Substitutions in a minibinder against an Enterococcus post-transcriptional regulator

The starting design was a helical minibinder of 77 residues, modelled with its second and third helices against a post-transcriptional regulator from Enterococcus. Every structure and binding outcome here came from computation rather than measurement.

Target sequence: MKWWEKWYFGKSLRQKLSEFHGAGYEHVTIAELWEYCQWLWSKKKVQKKSEQRQLLQQVTPYDFFDYQQIQIRTHQESLQEMEDFSDLF

Starting binder sequence: MSQKEIAKLALKFILRIAKYARRNLSDEDDVFAYFDEKYEELLRFFDEQGASKEVRREELRIFLNALKAVVDEIENN

Structure prediction before any mutation:
Amino acid sequence: MKWWEKWYFGKSLRQKLSEFHGAGYEHVTIAELWEYCQWLWSKKKVQKKSEQRQLLQQVTPYDFFDYQQIQIRTHQESLQEMEDFSDLF
Amino acid sequence: MSQKEIAKLALKFILRIAKYARRNLSDEDDVFAYFDEKYEELLRFFDEQGASKEVRREELRIFLNALKAVVDEIENN
Repeated sequence: MKWWEKWYFGKSLRQKLSEFHGAGYEHVTIAELWEYCQWLWSKKKVQKKSEQRQLLQQVTPYDFFDYQQIQIRTHQESLQEMEDFSDLF
Repeated sequence: MSQKEIAKLALKFILRIAKYARRNLSDEDDVFAYFDEKYEELLRFFDEQGASKEVRREELRIFLNALKAVVDEIENN
């Protein structure tokens, strides 16, 4: 996450994360939400930062959870340590 | 170079970047790309001159605030 991304998207990310936590998804982290957003923007080919921020505001738990289920399944099937977000250097 | 001189040059650099962006850039994406490029230049300057942690922290805070001001101006018309 670039230094200006933390500022530009930060309020929207925290607001969306709070919405997820309020809906019962309390274990969702900023890192997980950010990863999903980057994937979503790439998939929908949204390049403009202002449009990316607007799309972030429309993110739903259904689509995020579906994405996370795919990630969880892939992690479980690999049998290797998929330490993409908790890797120790 | 002294830490005071490093800070003074960094500030001049930051002000020039903000002035250029206000005058020449009207799209937020162009502002982000320009500041991102200049961010790397500023970091290299700090490394080359041996800027202290305190100088880096303060001047980068000023740099970020300059970016915020330019972006806010674009968003507020």

The target presented an aromatic patch of Trp3, Trp4, Trp7 and Tyr8. From binder helix 2, Phe32 lay against target Trp4, Trp7, Tyr8 and Lys49, Asp36 engaged target Lys2, Trp3 and Trp4, and Tyr39 touched target Trp3. From helix 3, Phe63, Leu64, Leu67, Lys68 and Val71 together covered the target tryptophans. Around this patch, binder Asp27 and Glu75 formed salt bridges with target Lys48 and Arg53, respectively, while binder Glu28 hydrogen-bonded to target Tyr8 and binder Asp29 to the backbone of target Lys49.

1. Swapping in p.Asp36Pro and p.Phe63Tyr gave a weaker predicted binder than the starting design. Asp36 had formed a salt bridge with target Lys2, hydrogen-bonded to Trp3 and rested on Trp4, while Phe63 had touched target Trp3. The variant could not be placed reliably. Proline lacks the carboxylate and tends to disrupt helices, a plausible cause that could not be separated from the new tyrosine.

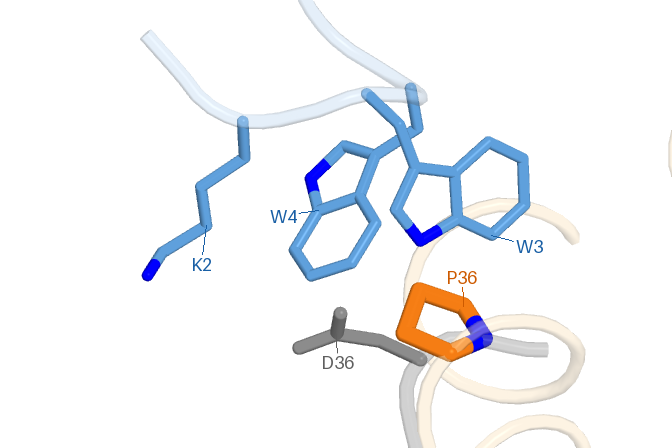
Binder p.Asp36Pro is shown near target Lys2, Trp3 and Trp4, with the old side chain gray, the new one orange and target residues blue. Each close-up shows one of several predicted models, with close polar atoms joined by dashes; only those that persist from model to model count as bonds in the text.

2. For the p.Phe32Met and p.Asp36Gly variant, predicted affinity fell relative to the current lead, and no dependable binding mode emerged. Methionine lacked the flat ring that had met target Trp4, Trp7, Tyr8 and Lys49. Glycine removed the side chain that had reached target Lys2 and Trp3, and may have loosened helix 2. Either loss could have been responsible.

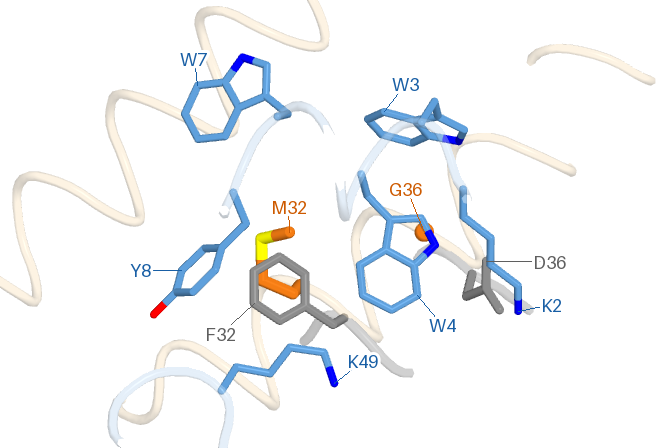
Binder p.Phe32Met and p.Asp36Gly are shown with target Lys2, Trp3, Trp4, Trp7, Tyr8 and Lys49.

3. Here p.Asp29Trp and p.Tyr39Trp were examined, and predicted binding was diminished. In helix 2, Asp29 had touched target Lys48 and bonded to the Lys49 backbone, and Tyr39 had leaned on target Trp3. The new contacts were uncertain, but a bulky indole seemed a poor replacement for a small acid beside lysines.

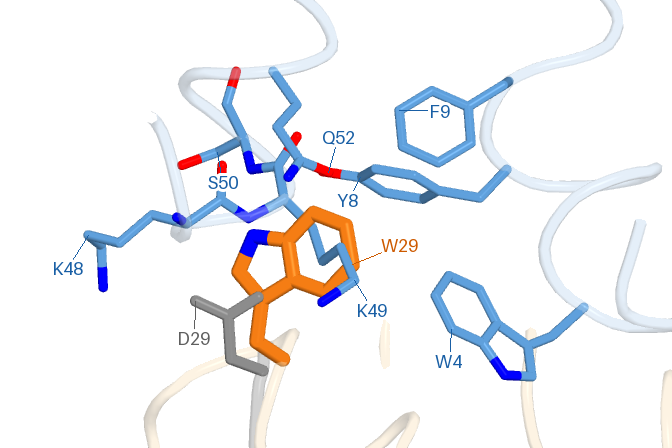
Binder p.Asp29Trp is overlaid on the earlier design's pose, with target Trp4, Tyr8, Phe9, Lys48, Lys49, Ser50 and Gln52.

4. Following p.Glu28Gln and p.Phe32Trp, the modelled complex was less stable, with no well-defined arrangement. Glutamine could in principle have kept the hydrogen bond to target Tyr8. The larger ring at binder position 32 may have crowded target Trp4, Trp7 and Tyr8, although its effect was not isolated.

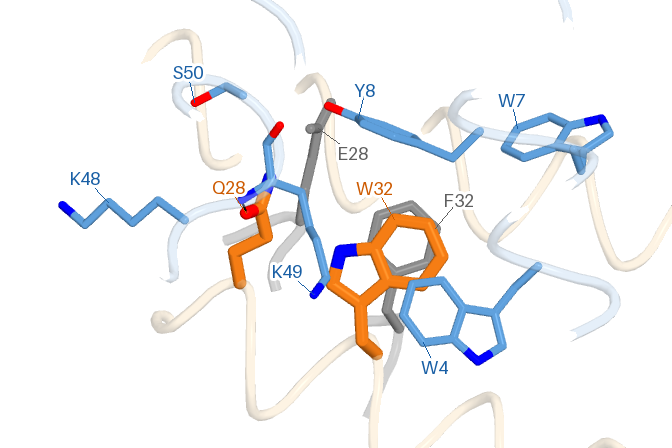
Binder p.Phe32Trp and p.Glu28Gln are shown with target Trp4, Trp7, Tyr8, Lys48, Lys49 and Ser50.

5. Swapping in p.Gln3Glu and p.Leu64Val left predicted binding about the same, and neither was kept. Binder position 3, in helix 1, had no lasting contact with the target in either form. Leu64 had reached target Trp3 and Trp7, whereas the shorter valine reached only Trp7. The salt bridge from binder Asp27 to target Lys48 also disappeared, suggesting that the lost contacts were dispensable.

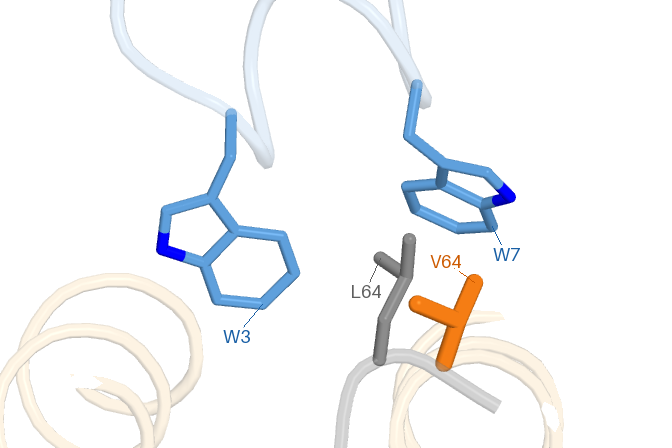
Binder p.Leu64Val is shown with target Trp3 and Trp7.

6. For the p.Glu28Trp and p.Phe32Tyr variant, computed affinity fell, and the binder's placement became unreliable. Tryptophan replaced the carboxylate that had bonded to target Tyr8, and tyrosine added a hydroxyl to a ring nestled among the target's aromatic residues. Extra bulk or a poorly satisfied polar group could have explained the decline.

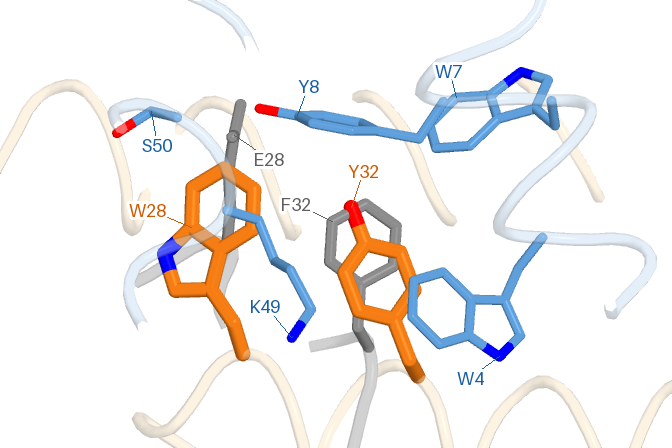
Binder p.Phe32Tyr and p.Glu28Trp are shown with target Trp4, Trp7, Tyr8, Lys49 and Ser50.

7. The pair p.Phe32Trp and p.Asp36Glu diminished predicted binding and gave no trustworthy pose. Both substitutions preserved the side chain's character while enlarging it, so the fit of helix 2 around target Trp3, Trp4 and Trp7 probably depended on size as well as chemistry.

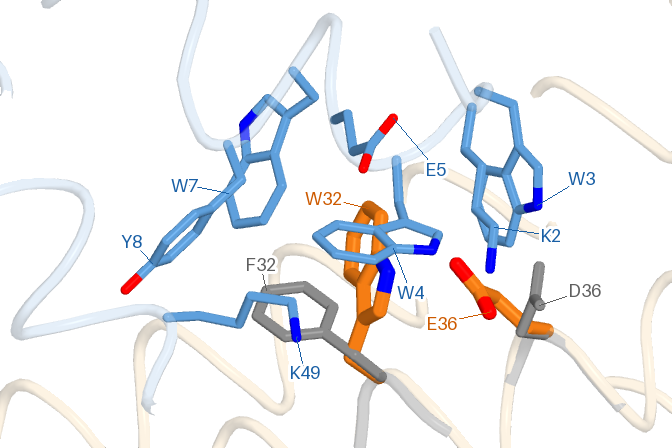
Binder p.Phe32Trp and p.Asp36Glu are overlaid on the earlier design's pose, with target Lys2, Trp3, Trp4, Glu5, Trp7, Tyr8 and Lys49.

8. Following p.Glu75Asp alone, the complex was predicted to be less stable. Glu75, near the end of helix 3, had formed a salt bridge with target Arg53. Aspartate kept the charge but was one methylene shorter, which suggested that reach mattered, though the variant's geometry was too uncertain to confirm it. The starting design remained the current lead.

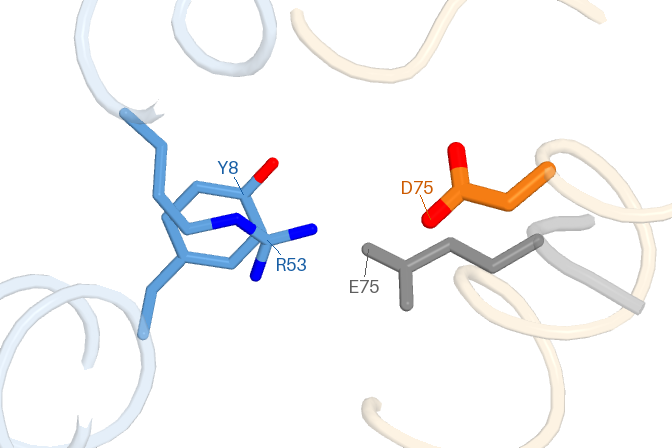
Binder p.Glu75Asp is shown with target Tyr8 and Arg53.

9. Swapping in p.Glu73Ala gave a far stronger predicted binder, which became the current lead. Neither residue at this helix 3 position made steady contact with the target. Elsewhere, binder Glu28 traded its hydrogen bond to target Tyr8 for packing against Lys49, and binder Glu75 settled against target Tyr8. Binder Asp27 lost its salt bridge and Asp29 its bond to the target backbone. Alanine may have steadied the helix, but the contacts did not explain so large a gain.

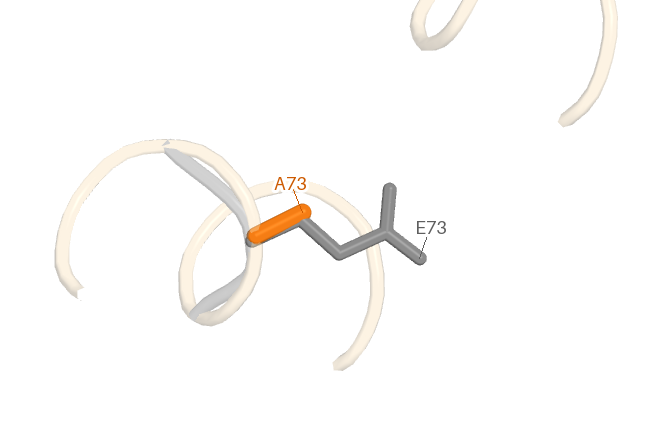
Binder p.Glu73Ala is shown with the old binder laid onto the new pose and no target residue near enough to draw.

10. For the p.Asp29Ala and p.Leu64Phe variant, predicted affinity fell. In the current lead, Asp29 formed a salt bridge with target Lys49, whereas alanine made no persistent contact. Phenylalanine touched target Trp3 and Trp7 as leucine had. The missing charge pair was the more evident explanation, though a cost from the larger ring remained possible.

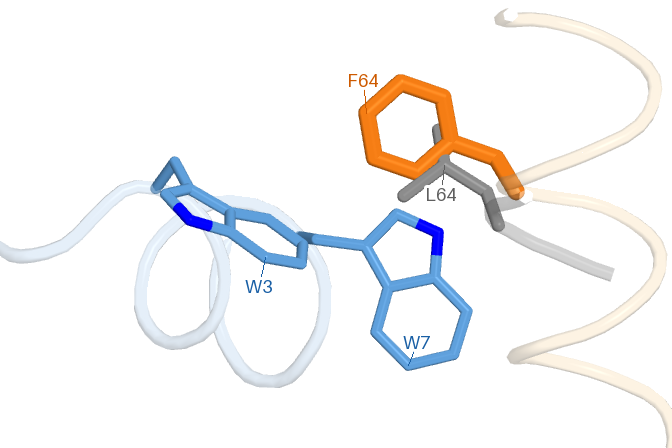
Binder p.Leu64Phe is shown with target Trp3 and Trp7.

11. Here p.Glu37Lys and p.Tyr39Arg were examined; predicted binding was enhanced, and both were carried forward. Position 37 in helix 2 had no steady target partner before or after. Arg39 lay against target Trp3, as tyrosine had. A cation–π interaction with the indole might have helped, as might the helix's altered charge, but neither substitution could be credited alone.

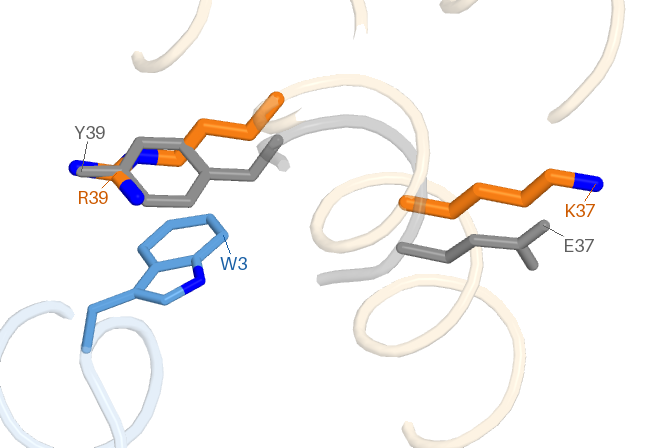
Binder p.Tyr39Arg and p.Glu37Lys are shown with target Trp3.

12. Following p.Val71Lys, the modelled complex was far less stable and had no reliable geometry. Val71 only grazed target Tyr8 in the current lead, so lost contact alone hardly accounted for the drop. A long, charged side chain was probably difficult to accommodate where helix 3 approached the aromatic patch.

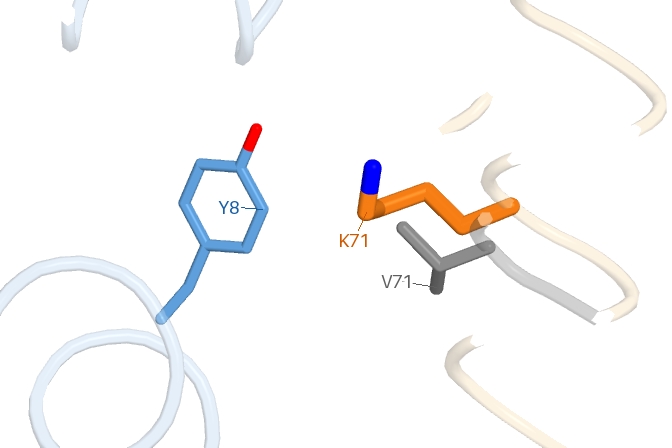
Binder p.Val71Lys is shown with target Tyr8.

13. Swapping in p.Phe35Tyr and p.Leu67Tyr gave a far weaker predicted binder whose position could not be established. Phe35 had brushed target Trp3, and Leu67 had sat against target Trp3 and Trp7. Both substitutions brought hydroxyls into a largely nonpolar region, and the ring at binder position 67 may also have caused crowding.

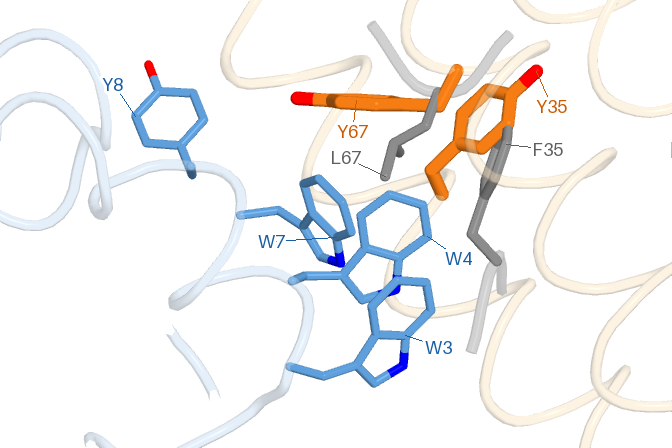
Binder p.Leu67Tyr and p.Phe35Tyr are shown with target Trp3, Trp4, Trp7 and Tyr8.

14. For the p.Ala18Gly and p.Ile62Glu variant, predicted affinity rose, making it the current lead. Neither position, in helix 1 and helix 3 respectively, consistently touched the target before or after. Binder Leu64 lost its contact with target Trp3, again without apparent harm. The contacts offered no explanation for the improvement.

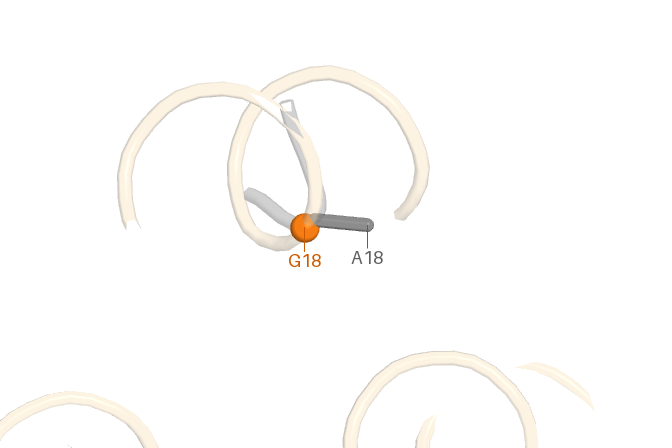
Binder p.Ala18Gly is shown with no target residue near enough to draw.

15. The single substitution p.Glu28Val greatly diminished predicted binding. Glu28 had lain against target Lys49, whereas valine touched target Tyr8. Binder Glu75 lost contact with target Ser50, while binder Asp27 and Leu64 regained target Lys48 and Trp3, respectively, without offsetting the decline. An acid beside the lysine was probably favorable, and β-branched valine may also have suited helix 2 less well.

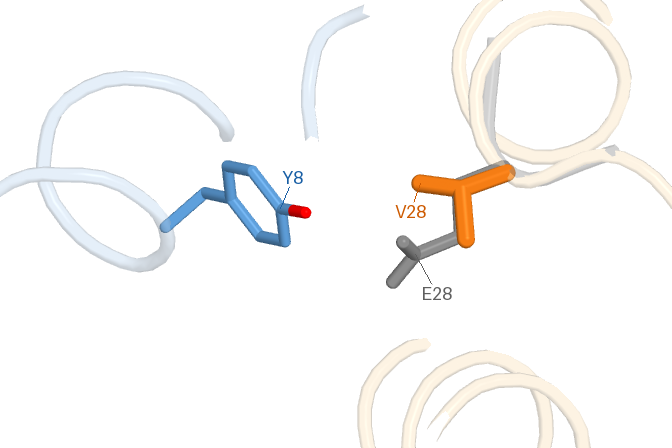
Binder p.Glu28Val is shown with target Tyr8, with the old binder laid onto the new pose.

16. Following p.Glu28Asp and p.Glu75Gln, the computed complex was less stable. Asp28 stayed against target Lys49 and added a hydrogen bond to its backbone. Gln75 kept the hydrogen bond to target Tyr8 and the packing against Tyr8 and Ser50, but lost the salt bridge to Arg53. Together with variant 8, this suggested that binder position 75 needed both charge and length, although the shorter Asp28 may have contributed.

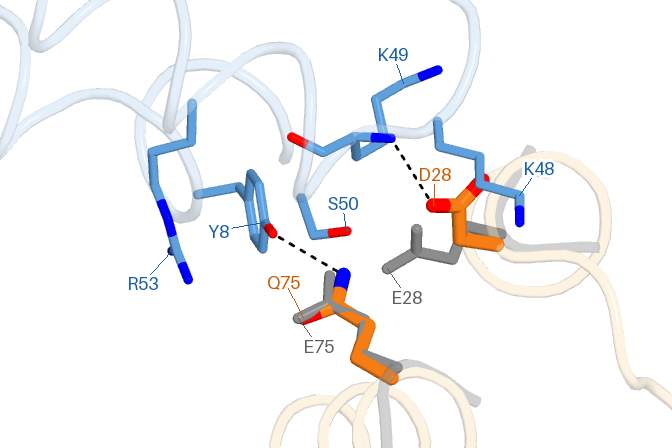
Binder p.Glu75Gln and p.Glu28Asp are shown with target Tyr8, Lys48, Lys49, Ser50 and Arg53.

17. Swapping in p.Phe63Leu and p.Val71Ser left a far weaker predicted binder. Leu63 still met target Trp3, but Ser71 touched only target Trp7, where valine had also reached Tyr8. Binder Glu75 lost its hold on target Tyr8, binder Glu28 moved from target Lys49 to a hydrogen bond with Tyr8, and binder Asp29 gained packing and a backbone hydrogen bond at target Lys49. As in variant 12, a polar residue at position 71 seemed unfavorable, though losing the Phe63 ring may also have mattered.

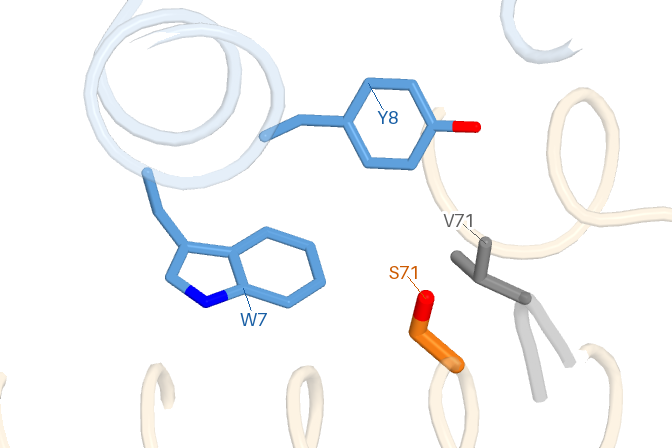
Binder p.Val71Ser is shown with target Trp7 and Tyr8.

The best design overall was variant 14, which carried p.Ala18Gly, p.Glu37Lys, p.Tyr39Arg, p.Ile62Glu and p.Glu73Ala. Its interface was modelled with confidence, and it was predicted to bind far better than the starting design.

Final binder sequence: MSQKEIAKLALKFILRIGKYARRNLSDEDDVFAYFDKKREELLRFFDEQGASKEVRREELREFLNALKAVVDAIENN

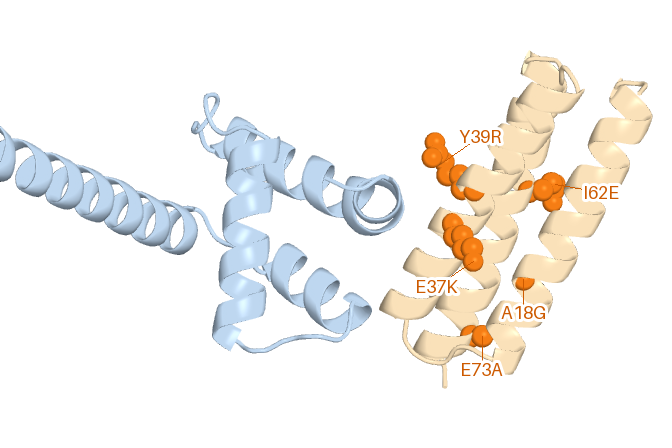
The whole final complex is shown with the target pale blue, the binder pale orange and side chains that differ from the start as orange spheres.

Against this target, the predictions favored a closely fitted, mostly nonpolar face over the aromatic patch. Binder Phe32 spanned target Trp4, Trp7, Tyr8 and Lys49, and binder Leu67 bridged target Trp3 and Trp7. Binder Phe35, Arg39 and Phe63 surrounded target Trp3, binder Leu64 and Lys68 covered target Trp7, and the binder's small, hydrophobic Val71 met target Trp7 and Tyr8. Around that face they favored acids: Glu28 and Asp29 beside target Lys49, Asp36 bonded to target Trp3, and a full-length glutamate at position 75 reaching target Tyr8 and Arg53.

The predictions disfavored lysine at binder position 71, valine at 28 and aspartate at 75. On the less direct evidence of paired substitutions, they also disfavored replacing Phe32, Asp29 or Asp36, or placing tyrosines at 35 and 67. Every predicted gain left the central hydrophobic residues in place and included a substitution outside the contact surface, most clearly alanine at position 73.